Student: The target is a putative quinol monooxygenase from Sphingomonas: MPVKIVAFLTPKPGREADLDTAVRAAVAGARTEPGNLRYDAWREKDGVRIVIDELYVDHDAVEAHRNAAHYIAFRGAAGDLLAGPPEVTVVEEIDVVA

The starting minibinder is: SEKYEFLKEFPPEALKEILEKIEEFAEVSENREEGLEAMLVMLKMMLDLAKKKGESPEKAAEEFLEELRKQIETLREKRRRRQ

The two are predicted to dock like this:
């Protein structure tokens, strides 16, 4: 069963461009994962947060993402770039279109 | 500023392998320049993580090369399925 995740990343003041750069590398890595179906980065329109829209084929694919070297490297960099922990929400479909 | 100064921290043989693998990744990327940039950023992040853990640049290079090998293989597989 597919797993839908939405994550919010809040940069430290002055670190917005650095976070953008790190996120672009994370997106590139995530999209090479066999079990990843979507990994898109969006910018909050009236704020500074980055929104990550993720979709995986199953829970094993989510675990593979969390153990991937590119993700671990991103998490290592994130401590210096983020104002607080990422806000991660696993969500379920109510009504979605293709 | 020298955003690529960190490359000097790798032994010459490791750096040669790194740059060859990054070039290989760029060749299978939809956008060559974006692929190159993304992999250089990932390399920097892996090096910084290794330093925080007290690990050598050689260890970071090994992990980076293994990661790129996997990513390249996946991208080539995706291209074959589209053909």
């Amino acid at each position: 069963m597919p797993v839908k995740i939405v994550a919010f990343l809040t940069p430290k003041p002055g670190r917005e461009a650095d976070l953008d750069t790190a996120v672009r590398a994370a997106v590139a890595g995530a999209r090479t994962e066999p079990g990843n179906l979507r990994y898109d980065a969006w910018r909050e329109k009236d704020g500074v947060r980055i929104v990550i829209d993720e979709l995986y084929v199953d829970h094993d694919a989510v675990e593979a993402h969390r153990n991937a070297a590119h993700y671990i490297a991103f998490r290592g960099a994130a401590g210096d770039l983020l104002a607080g922990p990422p806000e991660v929400t696993v969500v379920e479909e109510i009504d979605v279109v293709a | 500023s020298e955003k690529y100064e960190f490359l000097k921290e790798f032994p010459p043989e490791a750096l040669k392998e790194i740059l060859e693998k990054i070039e290989e990744f760029a060749e299978v990327s939809e956008n060559r320049e974006e692929g190159l940039e993304a992999m250089l950023v990932m390399l920097k992040m892996m090096l910084d993580l290794a330093k925080k853990k007290g690990e050598s640049p050689e260890k970071a290079a090994e992990e980076f090369l293994e990661e790129l090998r996997k990513q390249i293989e996946t991208l080539r597989e995706k291209r074959r399925r589209r053909q």

Tutor: All the structures and effects we discuss are computational predictions, judged at the binding interface, rather than measurements.

Student: The first candidate has aspartate in place of the binder's Ala38, which only grazes the target's Ala25 and Ala28. What happens?

Tutor: Predicted binding is much stronger, and this becomes the reference, the best design so far and the basis for further mutations. Asp38, on binder helix 3, rests against both alanines, probably because it reaches farther.

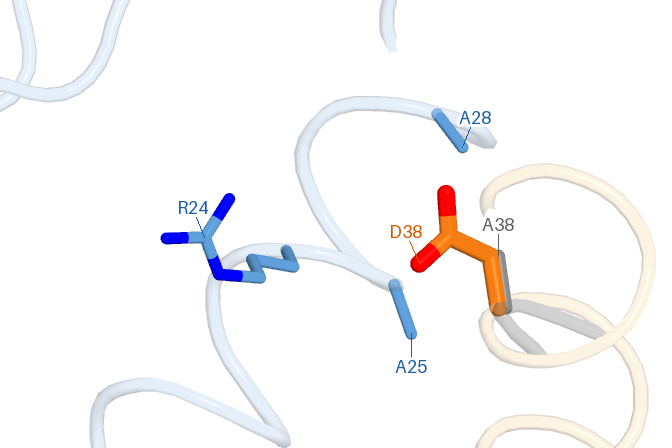
Aspartate in place of Ala38, with the old side chain gray, the new one orange, and target residues Arg24, Ala25 and Ala28 blue. Here and below, any dashes link polar atoms that lie close in one sampled model; only those that persist from model to model count as bonds in the text.

Student: What about leucine in place of Met46, which lies against the target's Ala69?

Tutor: That candidate is predicted to bind far more weakly. Leu46 meets the target's Ala73 instead. Both side chains are hydrophobic, so methionine's slender, flexible shape may be what fits here.

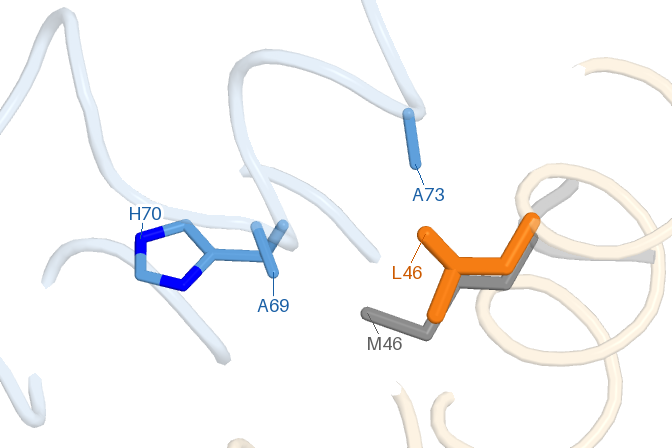
Leucine in place of Met46, with target Ala69, His70 and Ala73.

Student: And methionine in place of Leu49, which touches the target's Ile72?

Tutor: Predicted binding is weaker. Met49 keeps Ile72 and adds the target's Ala73, so the contacts alone don't explain the loss. A floppier side chain may cost more to hold still.

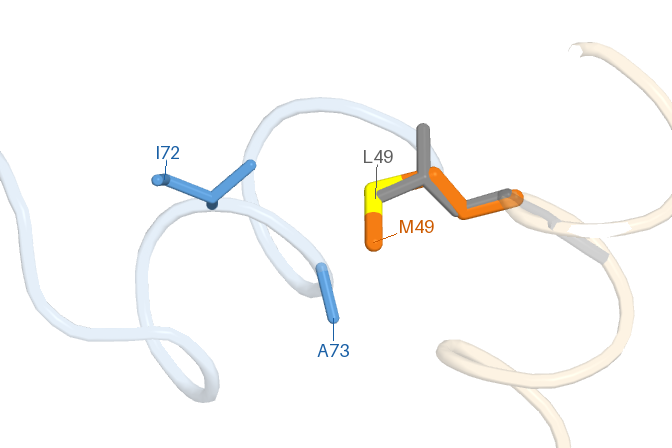
Methionine in place of Leu49, beside target Ile72 and Ala73.

Student: On binder helix 4, Leu75 sits against the target's Thr32. How does tyrosine in place of Leu75 fare?

Tutor: It is predicted to bind more weakly. Tyr75 retains Thr32 and hydrogen-bonds to the target's Ala28 backbone, while binder Asp38 trades Ala28 for a salt bridge with the target's Arg24. However, binder Met42 leaves the target's His70, and binder Thr74 loses its hydrogen bond to Thr32. The ring seems to unsettle its neighbors.

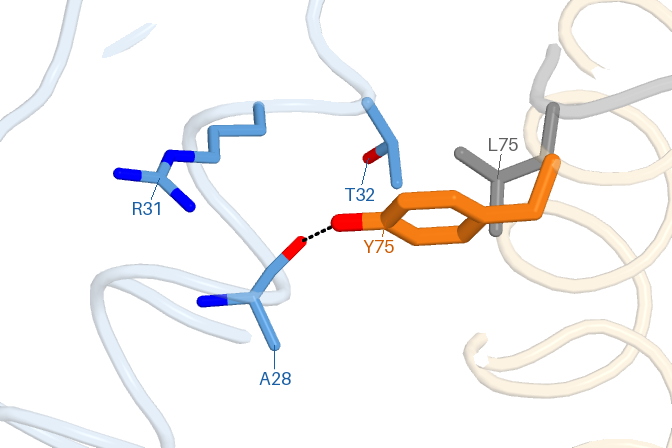
Tyrosine in place of Leu75, with target Ala28, Arg31 and Thr32.

Student: What if that same contact with Thr32 gets asparagine in place of Leu75?

Tutor: Predicted binding is much weaker, and the binder cannot be placed reliably. Asparagine is near leucine in size but polar, which suggests that hydrophobic contact matters here.

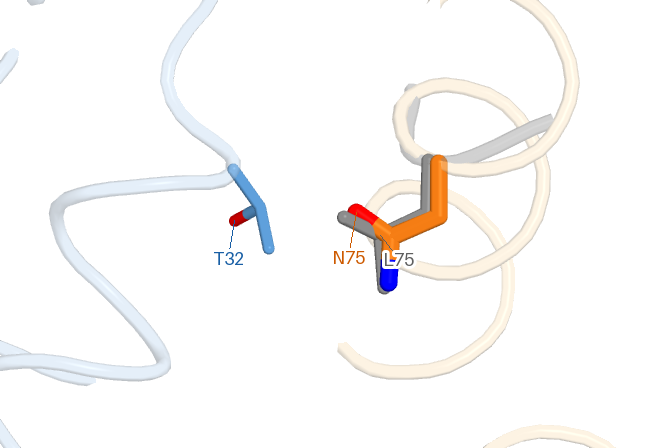
Asparagine in place of Leu75, overlaid on the reference pose near target Thr32.

Student: Back at the contact with the target's Ile72, what does proline in place of Leu49 do?

Tutor: The candidate is predicted to bind far more weakly. Pro49 makes no lasting contact, and binder Lys52 loses its hydrogen bond to the target's Gly76 backbone. Proline lacks a backbone NH and may distort helix 3.

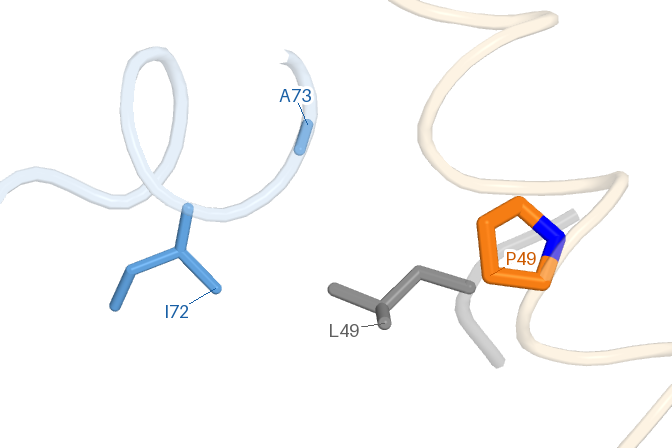
Proline in place of Leu49, with target Ile72 and Ala73.

Student: Suppose we combine isoleucine in place of Met46 with valine in place of Leu49, where the old residues touch the target's Ala69 and Ile72, respectively.

Tutor: Predicted binding is much weaker. Ile46 only brushes the target's Ala73, and Val49 moves to Ala73 and Gly76. Both branch close to the backbone, which may limit reach and suit a helix poorly, but their effects can't be separated.

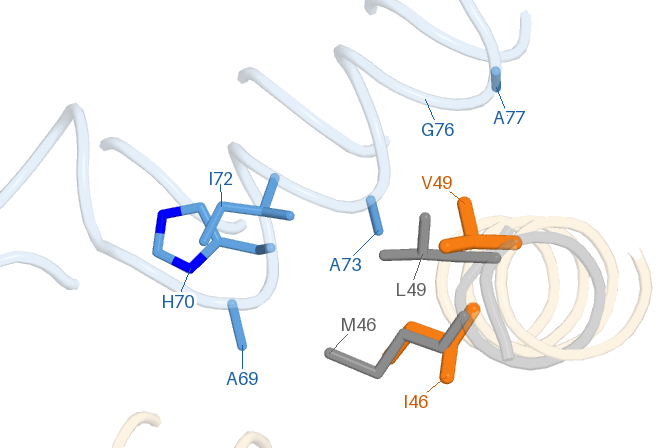
Isoleucine in place of Met46 and valine in place of Leu49, with target Ala69, His70, Ile72, Ala73, Gly76 and Ala77.

Student: How about valine in place of Leu75, opposite the target's Thr32?

Tutor: It is predicted to bind more weakly, although Val75 still touches Thr32 and binder Lys78 gains a hydrogen bond to the target's Asn36 backbone. Taken with tyrosine and asparagine, this suggests the position needs both leucine's size and its hydrophobicity.

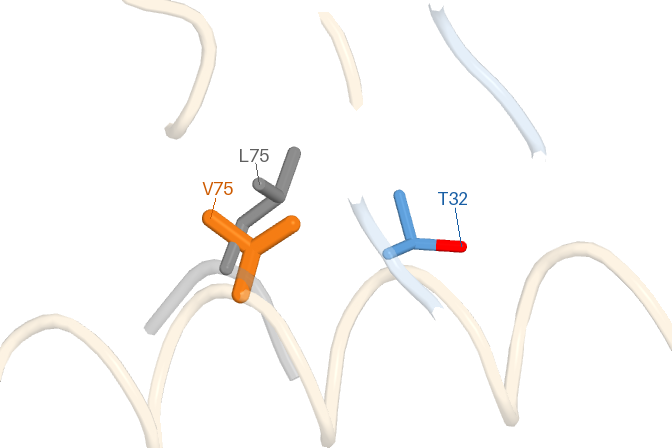
Valine in place of Leu75, beside target Thr32.

Student: Binder Met45 nestles among the target's Ala22, Ala73, Phe74 and Ala77. What comes of phenylalanine in place of Met45?

Tutor: Predicted binding is far weaker, and the binder shifts. Phe45 exchanges Ala77 for Ala25. Binder Asp38, Val41 and Leu49 lose the target's Ala25, Thr21 and Ile72, respectively, though fresh contacts form around its Ala28, Gly29 and Thr32. A rigid ring probably cannot settle into this pocket as methionine does.

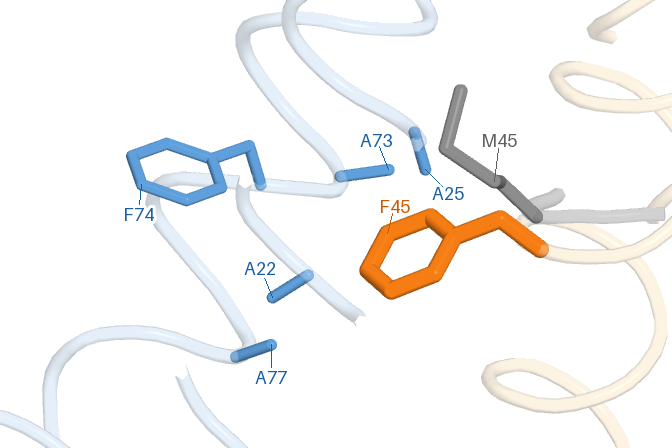
Phenylalanine in place of Met45, with the old binder overlaid on the new pose, among target Ala22, Ala25, Ala73, Phe74 and Ala77.

Student: Binder Thr74 touches the target's Thr32 and hydrogen-bonds to its backbone. What about leucine in place of Thr74?

Tutor: That is predicted to bind much more weakly. Leu74 contacts Thr32 and Pro34 in the target's adjoining loop, but has no hydroxyl for the hydrogen bond. The added contact apparently cannot compensate.

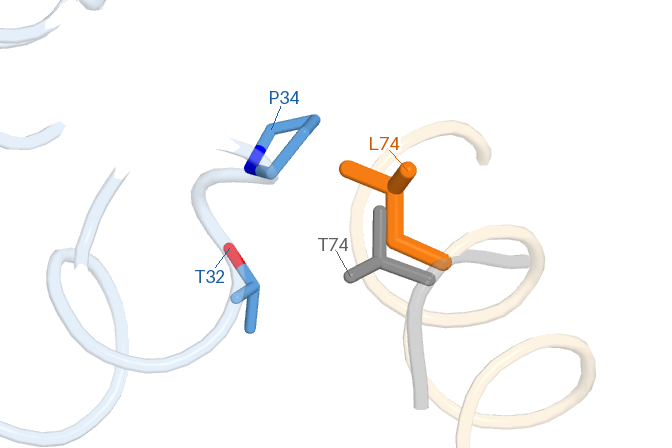
Leucine in place of Thr74, with target Thr32 and Pro34.

Student: What of tyrosine in place of Met42, which touches the target's His70, together with tryptophan in place of Met45 in its pocket?

Tutor: Predicted binding is far weaker, with no trustworthy arrangement of the complex. The rings may overcrowd the interface, though neither can be blamed individually.

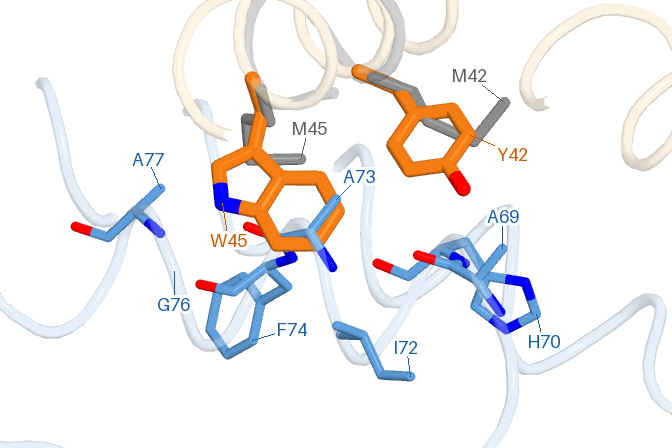
Tyrosine in place of Met42 and tryptophan in place of Met45, overlaid on the reference pose near target Ala69, His70, Ala73, Phe74 and Ala77.

Student: Glu63, on binder helix 4, has no consistent contact with the target. What does isoleucine in place of Glu63 do?

Tutor: The candidate is predicted to bind more tightly and becomes the reference. Ile63 only skims the target's Ala69, but binder Met42 gains the target's Ala25, and binder Met46 gains its His70. The benefit may be indirect, with a hydrophobic neighbor helping to seat the methionines.

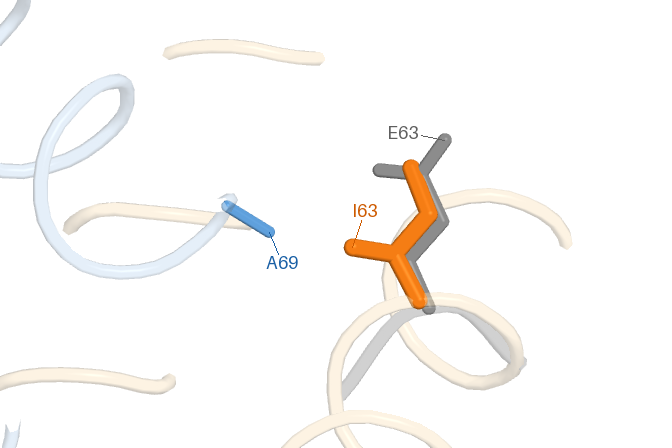
Isoleucine in place of Glu63, near target Ala69.

Student: Now take glutamine in place of Met45, the pocket residue, with leucine in place of Lys52, which hydrogen-bonds to the target's Gly76 backbone and forms a salt bridge with its Asp80.

Tutor: Predicted binding is weaker, and the binder docks differently. Gln45 lies on the target's Arg24, Ala25 and Ala28, and Leu52 on its Asp18 and Thr21. A polar amide may suit the hydrophobic pocket poorly, but either mutation could contribute.

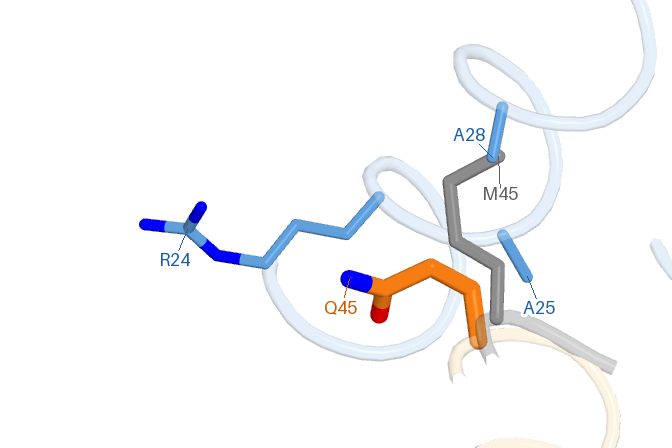
Glutamine in place of Met45, with the old binder overlaid on the new pose, near target Arg24, Ala25 and Ala28.

Student: Binder Val41 touches the target's Thr21 and Ala25, while binder Glu67 touches its Ala69 and hydrogen-bonds to its His70. What about alanine in place of Val41 plus lysine in place of Glu67?

Tutor: That pair is predicted to bind much more weakly, and no dependable pose emerges. Alanine offers less surface, and lysine cannot accept a hydrogen bond as glutamate does. Either or both could be responsible.

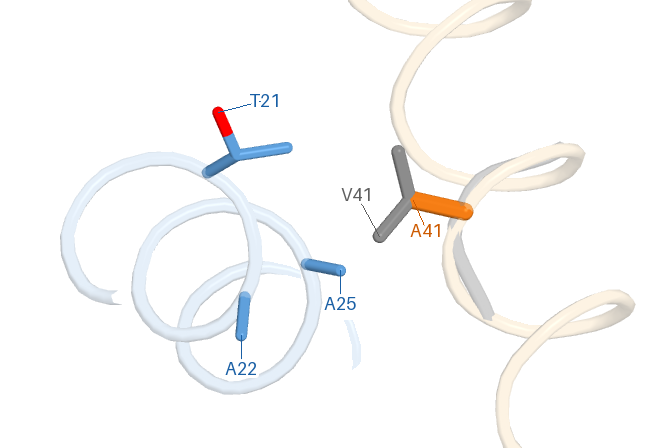
Alanine in place of Val41, overlaid on the reference pose beside target Thr21, Ala22 and Ala25.

Student: And glutamate in place of Lys52 alone, given lysine's links to the target's Gly76 and Asp80?

Tutor: Predicted binding is essentially unchanged, and the reference stays. Glu52 holds no stable contact, and binder Met46 loses a contact with the target's Ala73. Lysine's links seem dispensable, perhaps because water competes for them. That points to Gln45 as the likelier problem in the earlier pair, though Leu52 is untested alone.

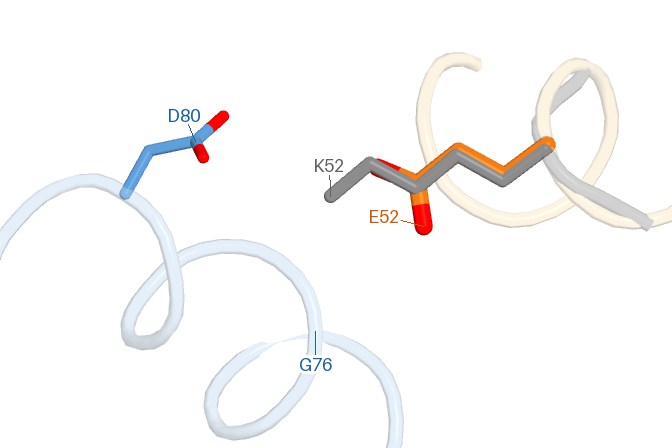
Glutamate in place of Lys52, with target Gly76 and Asp80.

Student: Binder Asp38 rests on the target's Ala25 and Ala28, and binder Met42 on its Ala25 and His70. How does alanine in place of Asp38 fare with leucine in place of Met42?

Tutor: Predicted binding is weaker. Ala38 merely grazes the target's Arg24 and Ala25, and Leu42 keeps only His70. Binder Met46 loses His70, and binder Gln71 loses a hydrogen bond to it. Undoing the earlier gain at position 38 could account for this, so leucine's effect is unclear.

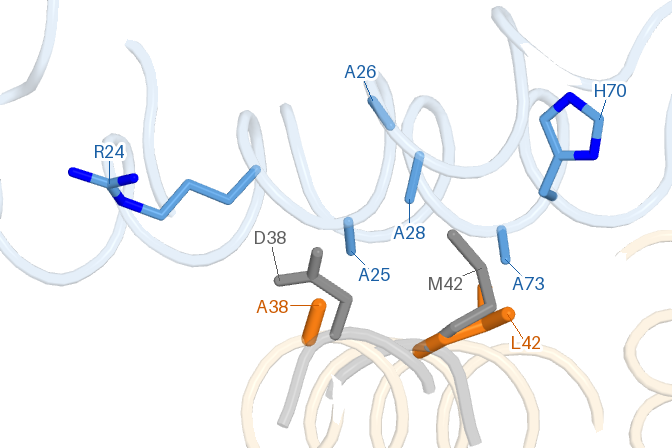
Alanine in place of Asp38 and leucine in place of Met42, with target Arg24, Ala25, Ala28, His70 and Ala73.

Student: What about aspartate in place of Glu67, at the target's Ala69 and His70, along with arginine in place of Lys78, which hydrogen-bonds to the target's Arg31 backbone?

Tutor: This candidate is predicted to bind more tightly, so it is the new reference. Both hydrogen bonds persist, and Asp67 now also lies against His70, although binder Gln71 loses its bond to that histidine. The shorter acid may fit more snugly, but the credit belongs to the pair.

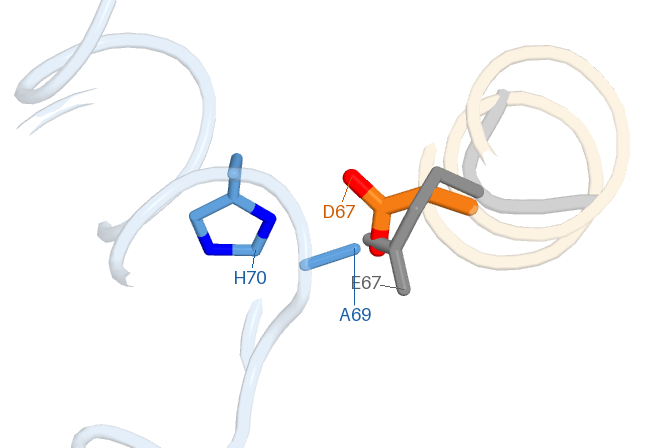
Aspartate in place of Glu67, beside target Ala69 and His70.

Student: And aspartate in place of Met45, in the pocket by the target's Phe74, with serine in place of Asp67, the partner of its His70?

Tutor: Predicted binding is much weaker, and the binder's position becomes uncertain. Burying a charge in a hydrophobic pocket is probably costly, and serine may not reach His70. Their shares are unknown.

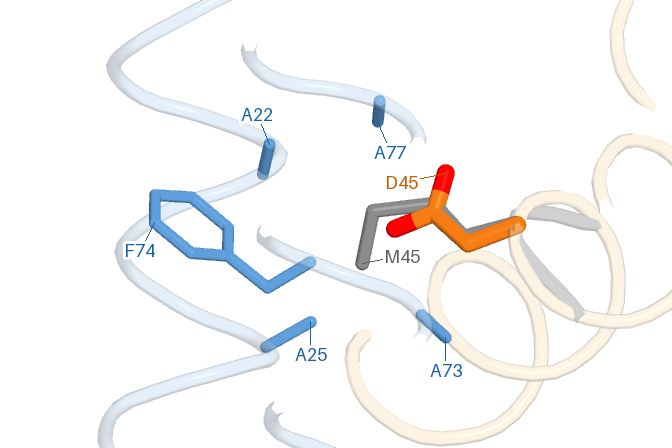
Aspartate in place of Met45, overlaid on the reference pose among target Ala22, Ala25, Ala73, Phe74 and Ala77.

Student: What happens with valine in place of Asp38, against the target's Ala25 and Ala28?

Tutor: Predicted binding is about the same, so the reference is kept. Val38 touches both alanines and the target's Arg24, while binder Met45 loses the target's Phe74 and binder Met46 its Ala73. Aspartate's advantage over alanine therefore seems to come from filling space more than from charge.

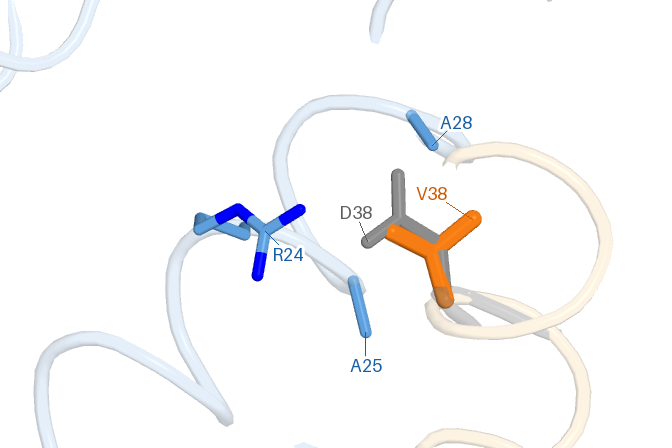
Valine in place of Asp38, with target Arg24, Ala25 and Ala28.

Student: Which design comes out best overall?

Tutor: The one carrying Asp38, Ile63, Asp67 and Arg78. It has a confidently modelled interface and is predicted to bind much more tightly than the start: SEKYEFLKEFPPEALKEILEKIEEFAEVSENREEGLEDMLVMLKMMLDLAKKKGESPEKAAEIFLEDLRKQIETLRERRRRRQ

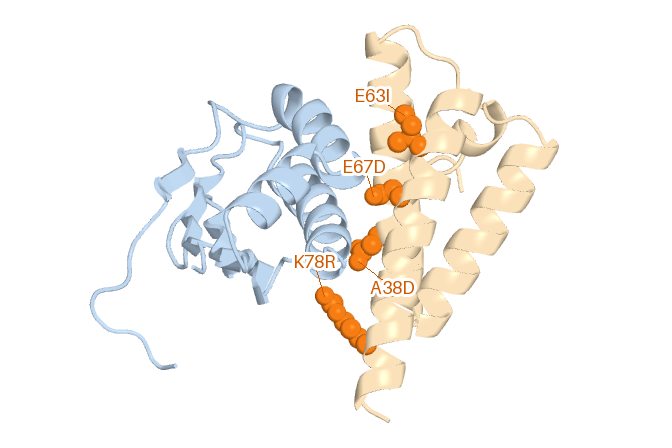
The final complex, with the target pale blue, the binder pale orange, and side chains that differ from the start as orange spheres.

Student: So what does this target want from a binder?

Tutor: The predictions favor flexible hydrophobic side chains on binder helix 3, laid against the target's alanine-rich helices. Met45 fills the pocket by the target's Phe74, Met46 covers its Ala69, His70 and Ala73, and Leu49 meets its Ile72. Binder Val41 and Met42 extend this surface, though neither was changed alone. Position 38 does better with something larger than alanine, either aspartate or valine, while position 52 tolerates either charge.

On binder helix 4, they favor Thr74 for its hydrogen bond and Leu75 for its fit, both at the target's Thr32. They also favor isoleucine at 63 and, as a pair, Asp67 by the target's His70 and Arg78 by its Arg31 backbone. They disfavor rings at 45 and 75, proline at 49, asparagine at 75 and probably polar groups at 45. Even similar hydrophobic residues at 46, 49 and 75 weaken predicted binding, so shape appears to matter as well as chemistry.